Researcher: The target is a DUF5753 domain-containing protein from Actinomycetes, possibly just one domain of it, and the design is a 72-residue minibinder.

Target sequence: MYSPTLIPGLLQAEGYAAALLSSIGRFRGIPVNDGAEAGAARVDRSHIIREPGRRFVFLIEEAALTYRVGDADAMAAQLGYLLSAGALPSVSLGVVPSSVSRDQGMWPQEIFHVYDDNVVSVELLSAQVNITQPSEVEMYVRAFEQLRGMAVYGAAARALVVKAIEALA

Starting design: GKRYQAFVFPNDDSDDPDAYVLYLIILDSDDSGGTGLEPVKFDIDEAAENKEKYPEAKDAFEEAVEEFEKNR

Modelled complex:
């Protein structure tokens, strides 16, 4: 999964998820705002990242670590959770540094998930779009591989997350 | 007031691939919009001594260690 703007749903902490879903509900004009309940449900479904035999690759832009969702407590919990969840055996967390050269690489455009190289899910403002046309799926696979090559991992990725935590002050 | 959160992740200052840190985040928010933040790291095997320095963080430490052990 690649996200230039938001923390991936499977990696969201409860406070961040609740705040995000509340904000989406307000934008869409939903009269009953149950963001806390929806956030808890999202976290409950994220247990799959701990299951053996599964492999998840997450790529996030460094800027996504800095966009404020919820209060400082929610952001601190979210960024701290990236450090612990990123260390899970089934998880690969890459962070694309803001300083990386884009000339021979890829730009942030949209949030997308590539499933088994044959389905792409794209999150648009008004819809979630599923793409199965092979030539279009191949474009997203190529974009993902370019972004994956631009990212840092392990200690370097953790350093960027810690930097974002300290910037909350 | 002060808020305490803790997390466990690999110790990047160690050559041991099984070494972990307990990372404590202390947040002190006020009405003026200012946020005080104090990060503190300990080696997880030595966390007992450091837990005594931050008695108000006891629940946060226990939750972080419990979650870490559950997912080992």
């Amino acid at each position: 999964m690649y996200s230039p703007t938001l923390i991936p749903g499977l990696l969201q902490a409860e406070g961040y998820a609740a705040a995000l879903l509340s904000s989406i509900g307000r934008f869409r004009g939903i009269p009953v705002n149950d963001g806390a309940e929806a956030g808890a449900a999202r976290v409950d479904r994220s247990h799959i990242i701990r299951e053996p035999g599964r492999r998840f690759v997450f790529l996030i832009e460094e800027a996504a670590l800095t966009y404020r969702v919820g209060d400082a407590d929610a952001m601190a919990a979210q960024l701290g959770y990236l450090l612990s969840a990123g260390a899970l055996p089934s998880v690969s967390l890459g962070v694309v540094p803001s300083s990386v050269s884009r000339d021979q690489g890829m730009w942030p455009q949209e949030i997308f998930h590539v499933y088994d190289d044959n389905v792409v899910s794209v999150e648009l403002l008004s819809a979630q779009v599923n793409i199965t046309q092979p030539s279009e799926v191949e474009m997203y696979v190529r974009a993902f591989e370019q972004l994956r090559g631009m990212a840092v991992y392990g200690a370097a990725a953790r350093a960027l997350v810690v930097k974002a935590i300290e910037a909350l002050a | 007031g002060k808020r305490y959160q803790a997390f466990v992740f690999p110790n990047d200052d160690s050559d041991d691939p099984d070494a972990y840190v307990l990372y404590l985040i202390i947040l002190d928010s006020d009405d003026s919009g200012g946020t005080g933040l104090e990060p503190v790291k300990f080696d997880i095997d030595e966390a007992a001594e450091n837990k005594e320095k931050y008695p108000e963080a006891k629940d946060a430490f226990e939750e972080a260690v419990e979650e870490f052990e559950k997912n080992r």

How does it sit?

Modeller: Every structure and binding effect here is computed; none is measured. The binder lays three strands across a mostly helical site. On strand 1, R3 and Q5 meet target D73, F7 rests on A77, G80 and Y81, F9 on L83 and R158, and P10 on A87 and R158. The binder's loop residue D12 pairs with R158.

From strands 2 and 3, binder Y23, I25, L27 and L37 cover target L83, I165, D73 and L168, respectively. Binder helix 2 reaches target R50 through E67 and N71.

Researcher: Each step modifies the best design so far, the parent. Should F7R with Y23F be considered a downgrade?

Modeller: Yes, a large predicted downgrade, with no reliable pose. Arginine brings charge to the mostly nonpolar patch under F7, which probably suits it poorly. Y23F keeps the ring that meets target L83 but drops its hydroxyl; its share of the loss is unknown.

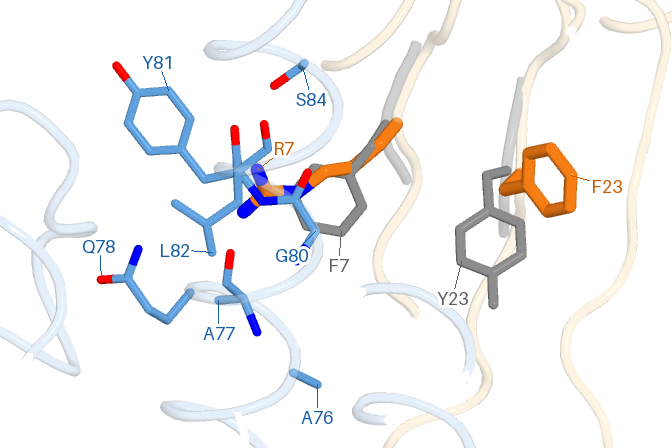
F7R and Y23F overlaid on the parent's pose near target A77, G80 and Y81, with old side chains gray, new ones orange and target residues blue. The close-ups each come from a single predicted structure, whose polar contacts are dashed; a bond that most other predictions lack is treated as absent in the text.

Researcher: Would F7L with F9H make binding worse or better?

Modeller: Far worse, by prediction, and the binder cannot be placed with confidence. Leucine stays hydrophobic but lacks a flat face to lay over target G80, while histidine offers L83 a smaller, more polar ring. Either swap could be responsible.

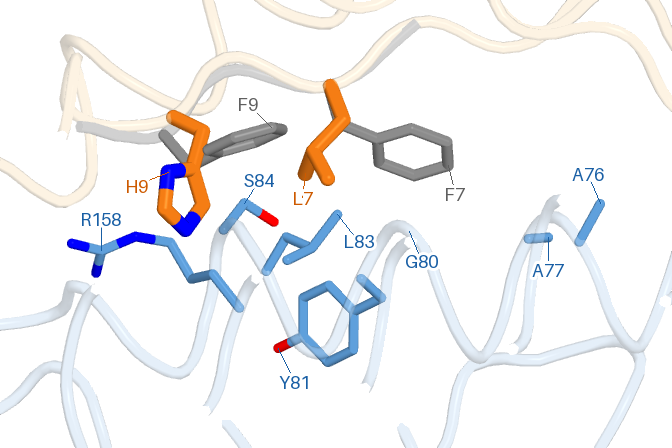
F7L and F9H overlaid on the parent's pose, near target G80, Y81, L83 and R158.

Researcher: Does F7E with P39F strengthen binding?

Modeller: No, predicted binding gets much weaker, leaving no dependable pose. Glutamate would probably lose water around its charge against target A77 and G80, with little in return. P39F also puts a bulky ring on strand 3, where proline touches target E166.

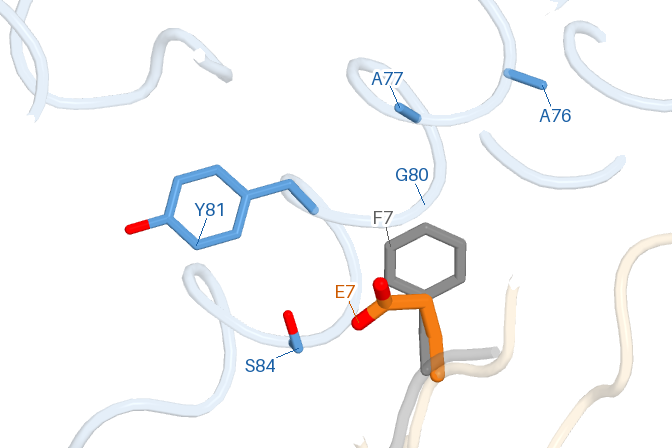
F7E overlaid on the parent's pose, beside target A77, G80 and Y81.

Researcher: How would you describe the impact of F7W with F9E?

Modeller: Strongly negative, most likely, and the modelled placement is uncertain. Tryptophan is aromatic but may be too large for F7's spot. Glutamate could in principle pair with target R158, but gives up F9's hydrophobic cover of L83.

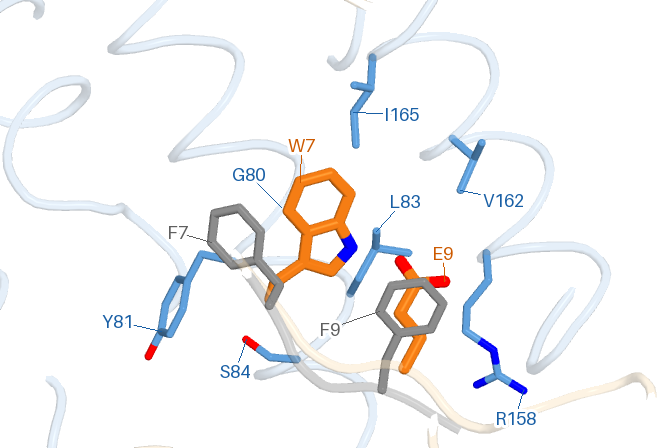
F7W and F9E overlaid on the parent's pose, near target G80, Y81, L83 and R158.

Researcher: Does the Q5H and F68W variant bind more tightly or more loosely than the parent?

Modeller: More tightly, the prediction says, so both swaps carry forward. Q5 hydrogen-bonds to the target backbone at D73 and A77; histidine bonds to D73 and still lies against A77. Binder F7, I25 and L27 pick up target S84, A76 and A72, respectively, while P39 leaves E166. A polar ring may seat the strand better, but W68 on helix 2 could contribute despite having no lasting target contact.

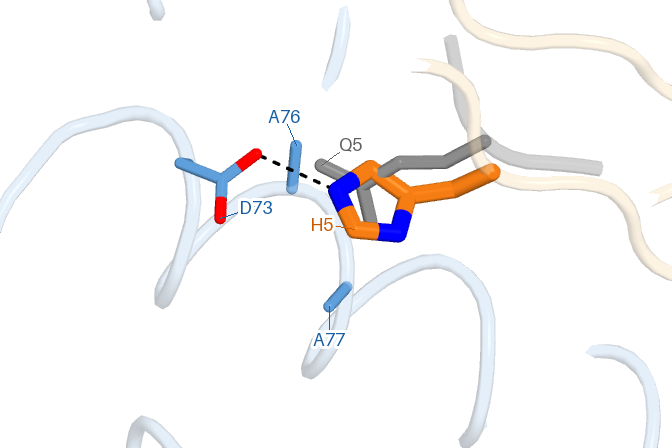
Q5H beside target D73, A76 and A77.

Researcher: Is L37A with N71R a downgrade from this new parent?

Modeller: Yes, a severe one in the prediction, with no trustworthy pose. Alanine removes most of the side chain covering target I165, L168 and A169. Arginine replaces the asparagine resting on target L88 and brings positive charge near R50. Lost packing and repulsion are both plausible causes.

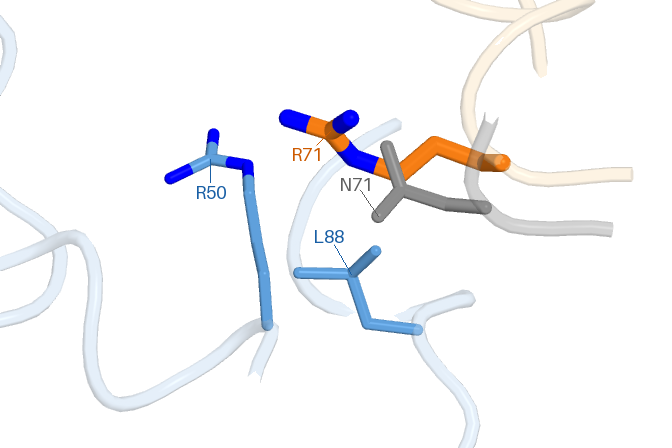
N71R near target R50 and L88.

Researcher: Would V8F with E67L make things worse or better?

Modeller: Worse, as modelled. On strand 1, V8 only grazes target S84, whereas F8 hydrogen-bonds to it through the backbone. L67 gives up the salt bridge to target R50 and leans on Y81, though binder N71 now bonds to R50. Binder F7 loses S84, and L27 loses A72. The new contacts apparently don't repay the losses.

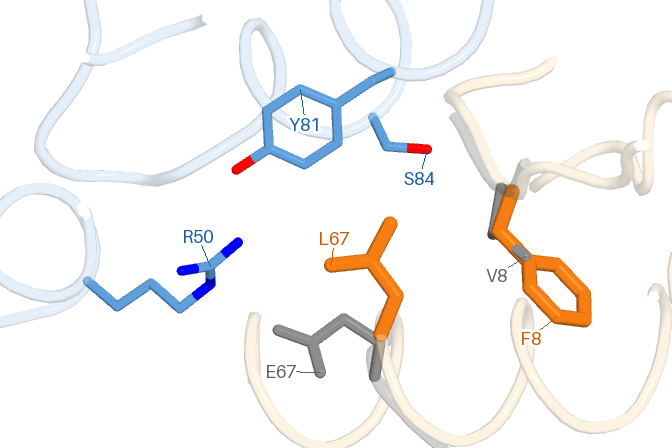
E67L and V8F with target R50, Y81 and S84.

Researcher: Does H5L with Y23L strengthen binding?

Modeller: No, it is predicted to weaken. L5 keeps target A77 but its side chain cannot hydrogen-bond to D73. L23 hardly reaches target L83 and I165, which tyrosine covers, and binder L27 slips off A72. Both the polar bond and the ring's reach may matter.

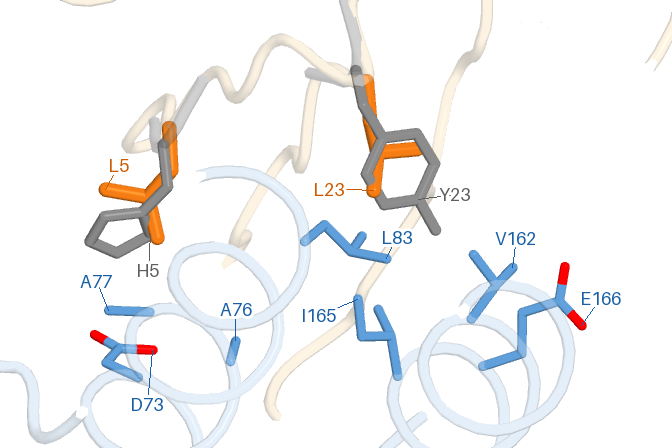
Y23L and H5L with target D73, A77, L83 and I165.

Researcher: What is the impact of D12N with E67P?

Modeller: Very negative, most likely; no convincing pose is predicted. The swaps remove the binder's salt bridges to target R158 and R50. Proline also lacks the backbone NH a helix relies on, so it may distort helix 2.

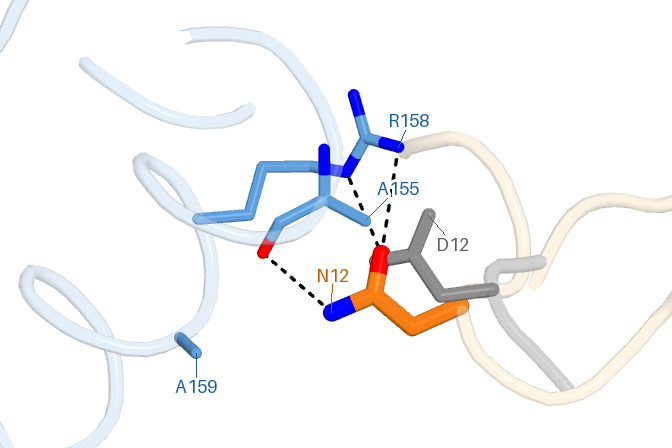
D12N near target A155, R158 and A159.

Researcher: Does F7R with L27K bind more tightly or more loosely?

Modeller: Far more loosely, by prediction, with its position unresolved. Lysine replaces a leucine lying on target A72 and A76, so two nonpolar patches now face charges. F7R fares badly with either partner, which points toward position 7 without isolating it.

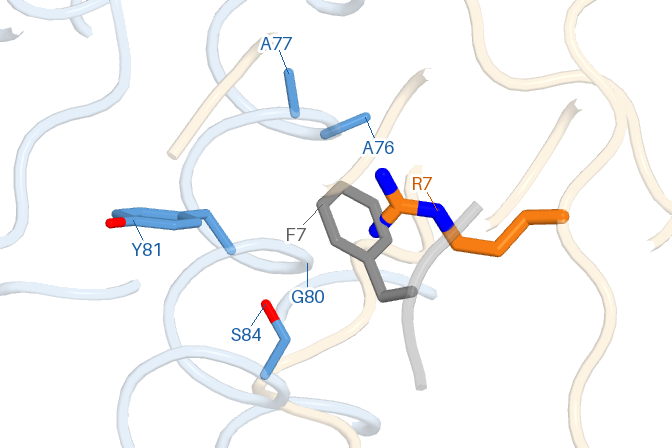
F7R overlaid on the parent's pose, near target A77, G80, Y81 and S84.

Researcher: Should R3T with A47P count as a downgrade?

Modeller: No, essentially a lateral move in the prediction, and the parent stays. Threonine trades the salt bridge with target D73 for a hydrogen bond, suggesting that a neutral polar partner can serve there. Position 47, in helix 1, stays off the interface. Binder F7 loses S84 and Y23 loses I165, at no evident net cost.

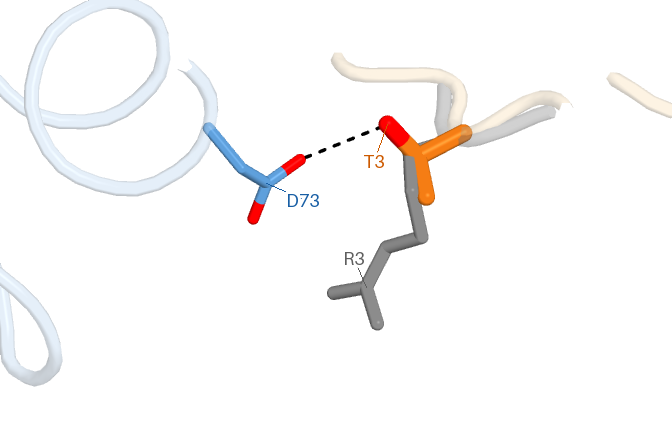
R3T beside target D73.

Researcher: Would D12N with L37M be worse or better?

Modeller: Worse, the model suggests. N12 hydrogen-bonds to target R158 and the A155 backbone, but the charge pairing is gone. Flexible M37 keeps target I165 and A169 and trades L168 for E166. Binder P39 regains E166, while L27 loses A72. A pose survives here, so D12N alone probably doesn't explain the collapse seen with E67P.

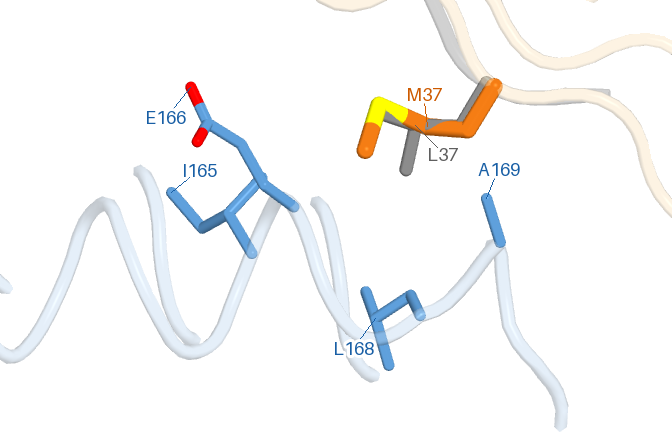
L37M against target I165, E166, L168 and A169.

Researcher: Does A19S with F61M strengthen binding?

Modeller: Yes, it strengthens predicted binding, and both swaps are kept. Neither the loop position 19 nor the helix 2 position 61 holds onto the target, before or after. The contacts don't explain the gain; an effect on the binder's own fold is possible.

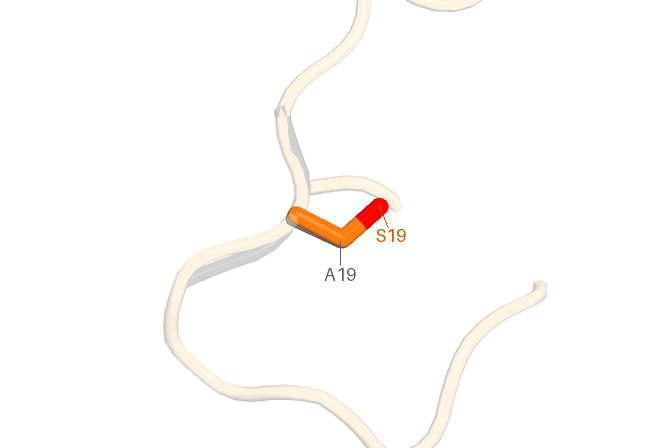
A19S, with no target residue close enough to draw.

Researcher: How would you describe the impact of G36T with A47V?

Modeller: Positive, most likely, so this prediction gives us a new parent. On strand 3, T36 just brushes target A169, which binder L37 lets go. V47 stays away from the target. Threonine favors strands more than glycine does and may steady this one, but that is only an inference.

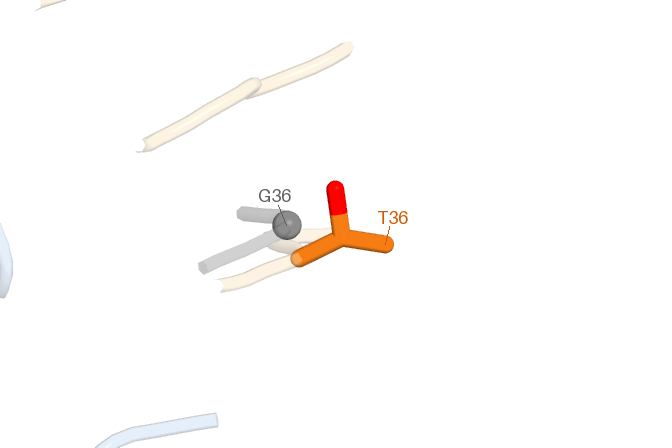
G36T, with no target residue near enough to show.

Researcher: Does H5G with L37V bind more tightly or more loosely?

Modeller: Much more loosely, as computed. Glycine gives up the hold on target D73 and A77 and may loosen strand 1: binder R3 no longer lies against D73, and F7 loses S84. The shorter V37 touches target L168 and A169 but misses I165.

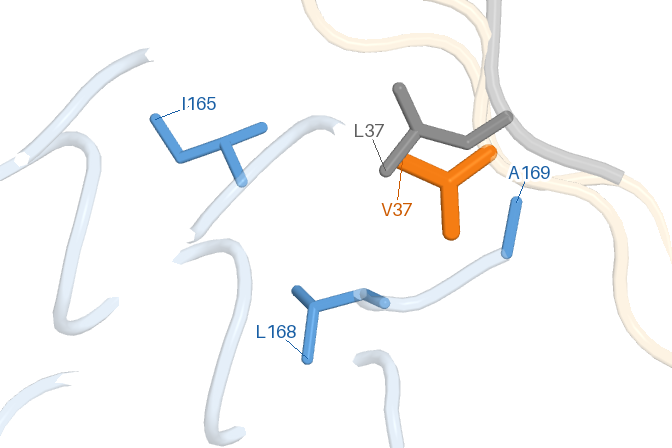
L37V with target I165, L168 and A169.

Researcher: Is H5V with T35I a downgrade?

Modeller: Yes, a large one is predicted. Valine cannot make histidine's bond to target D73 and scarcely meets A77. On strand 3, I35 settles on target A72, which threonine only skims, while binder L27 loses it. Binder Y23 and P39 gain target E166, evidently without compensating. As with leucine and glycine, losing the polar group at position 5 is a plausible cause.

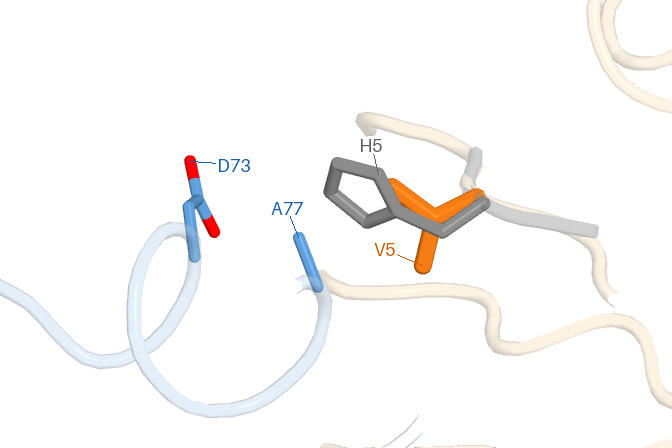
H5V beside target D73 and A77.

Researcher: Would S29K with G34N make the binder worse or better?

Modeller: Better, by prediction, and both carry forward. These positions, on strands 2 and 3, make no lasting target contact in either form. Elsewhere, binder Y23 hydrogen-bonds to target E166, P39 rests on it, and T35 takes over A72 from L27. The strands may settle differently, though similar shifts accompany the previous step's loss, so they are not a full explanation.

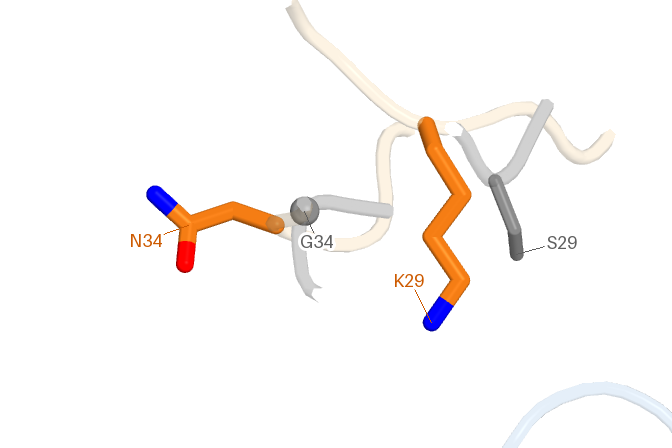
S29K and G34N, with no target residue within drawing range.

Researcher: Does P39T with D45S strengthen binding?

Modeller: No, predicted binding stays about the same, so the parent stands. T39 only skims target I165 and E166, where proline rests on E166, and loop position 45 stays off the interface. Binder Y23 loses I165 and its E166 bond, and L37 loses L168. The contacts don't explain why this costs so little.

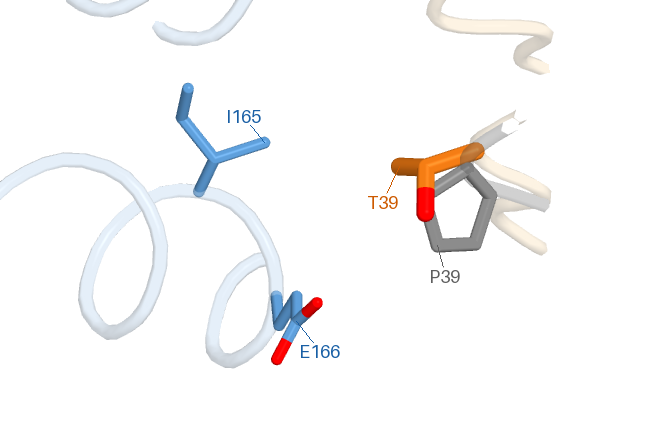
P39T near target I165 and E166.

Researcher: Which design comes out best overall?

Modeller: The one carrying Q5H, A19S, S29K, G34N, G36T, A47V, F61M and F68W. It is predicted to bind far better than the start, with a confidently modelled interface.

Final design: GKRYHAFVFPNDDSDDPDSYVLYLIILDKDDSGNTTLEPVKFDIDEVAENKEKYPEAKDAMEEAVEEWEKNR

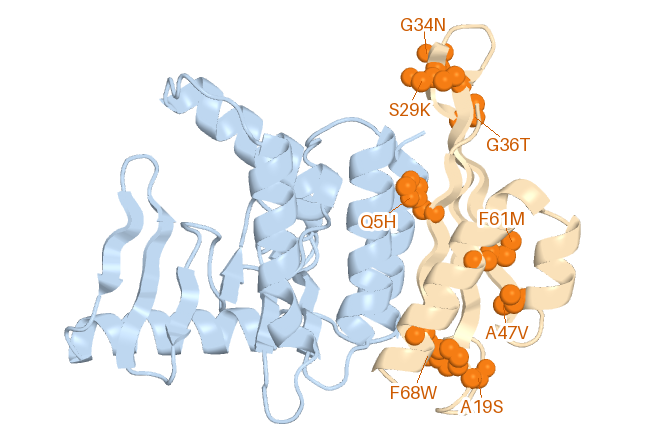
The final complex, with the target pale blue, the binder pale orange and side chains that differ from the start as orange spheres.

Researcher: So what does this target want from a binder?

Modeller: The swaps come in pairs, so single positions are judged by inference. The predictions favor a hydrophobic strand face: F7 over target A77, G80, Y81 and S84, F9 on L83 and R158, Y23 across L83, V162 and I165, and L37 on I165 and L168. Binder P10 and I25 add packing but are untested.

Around that face, they favor polar partners: histidine at binder position 5 and arginine or threonine at 3 for target D73, and aspartate at 12 for R158. Binder N71 stays against R50 and L88, while E67's salt bridge is absent from the final interface.

They disfavor replacing F7 or F9, shortening Y23 or L37, making position 5 nonpolar, and putting proline at 67. Most retained swaps barely meet the target, if at all, so the predictions favor preserving this face while refining the binder around it.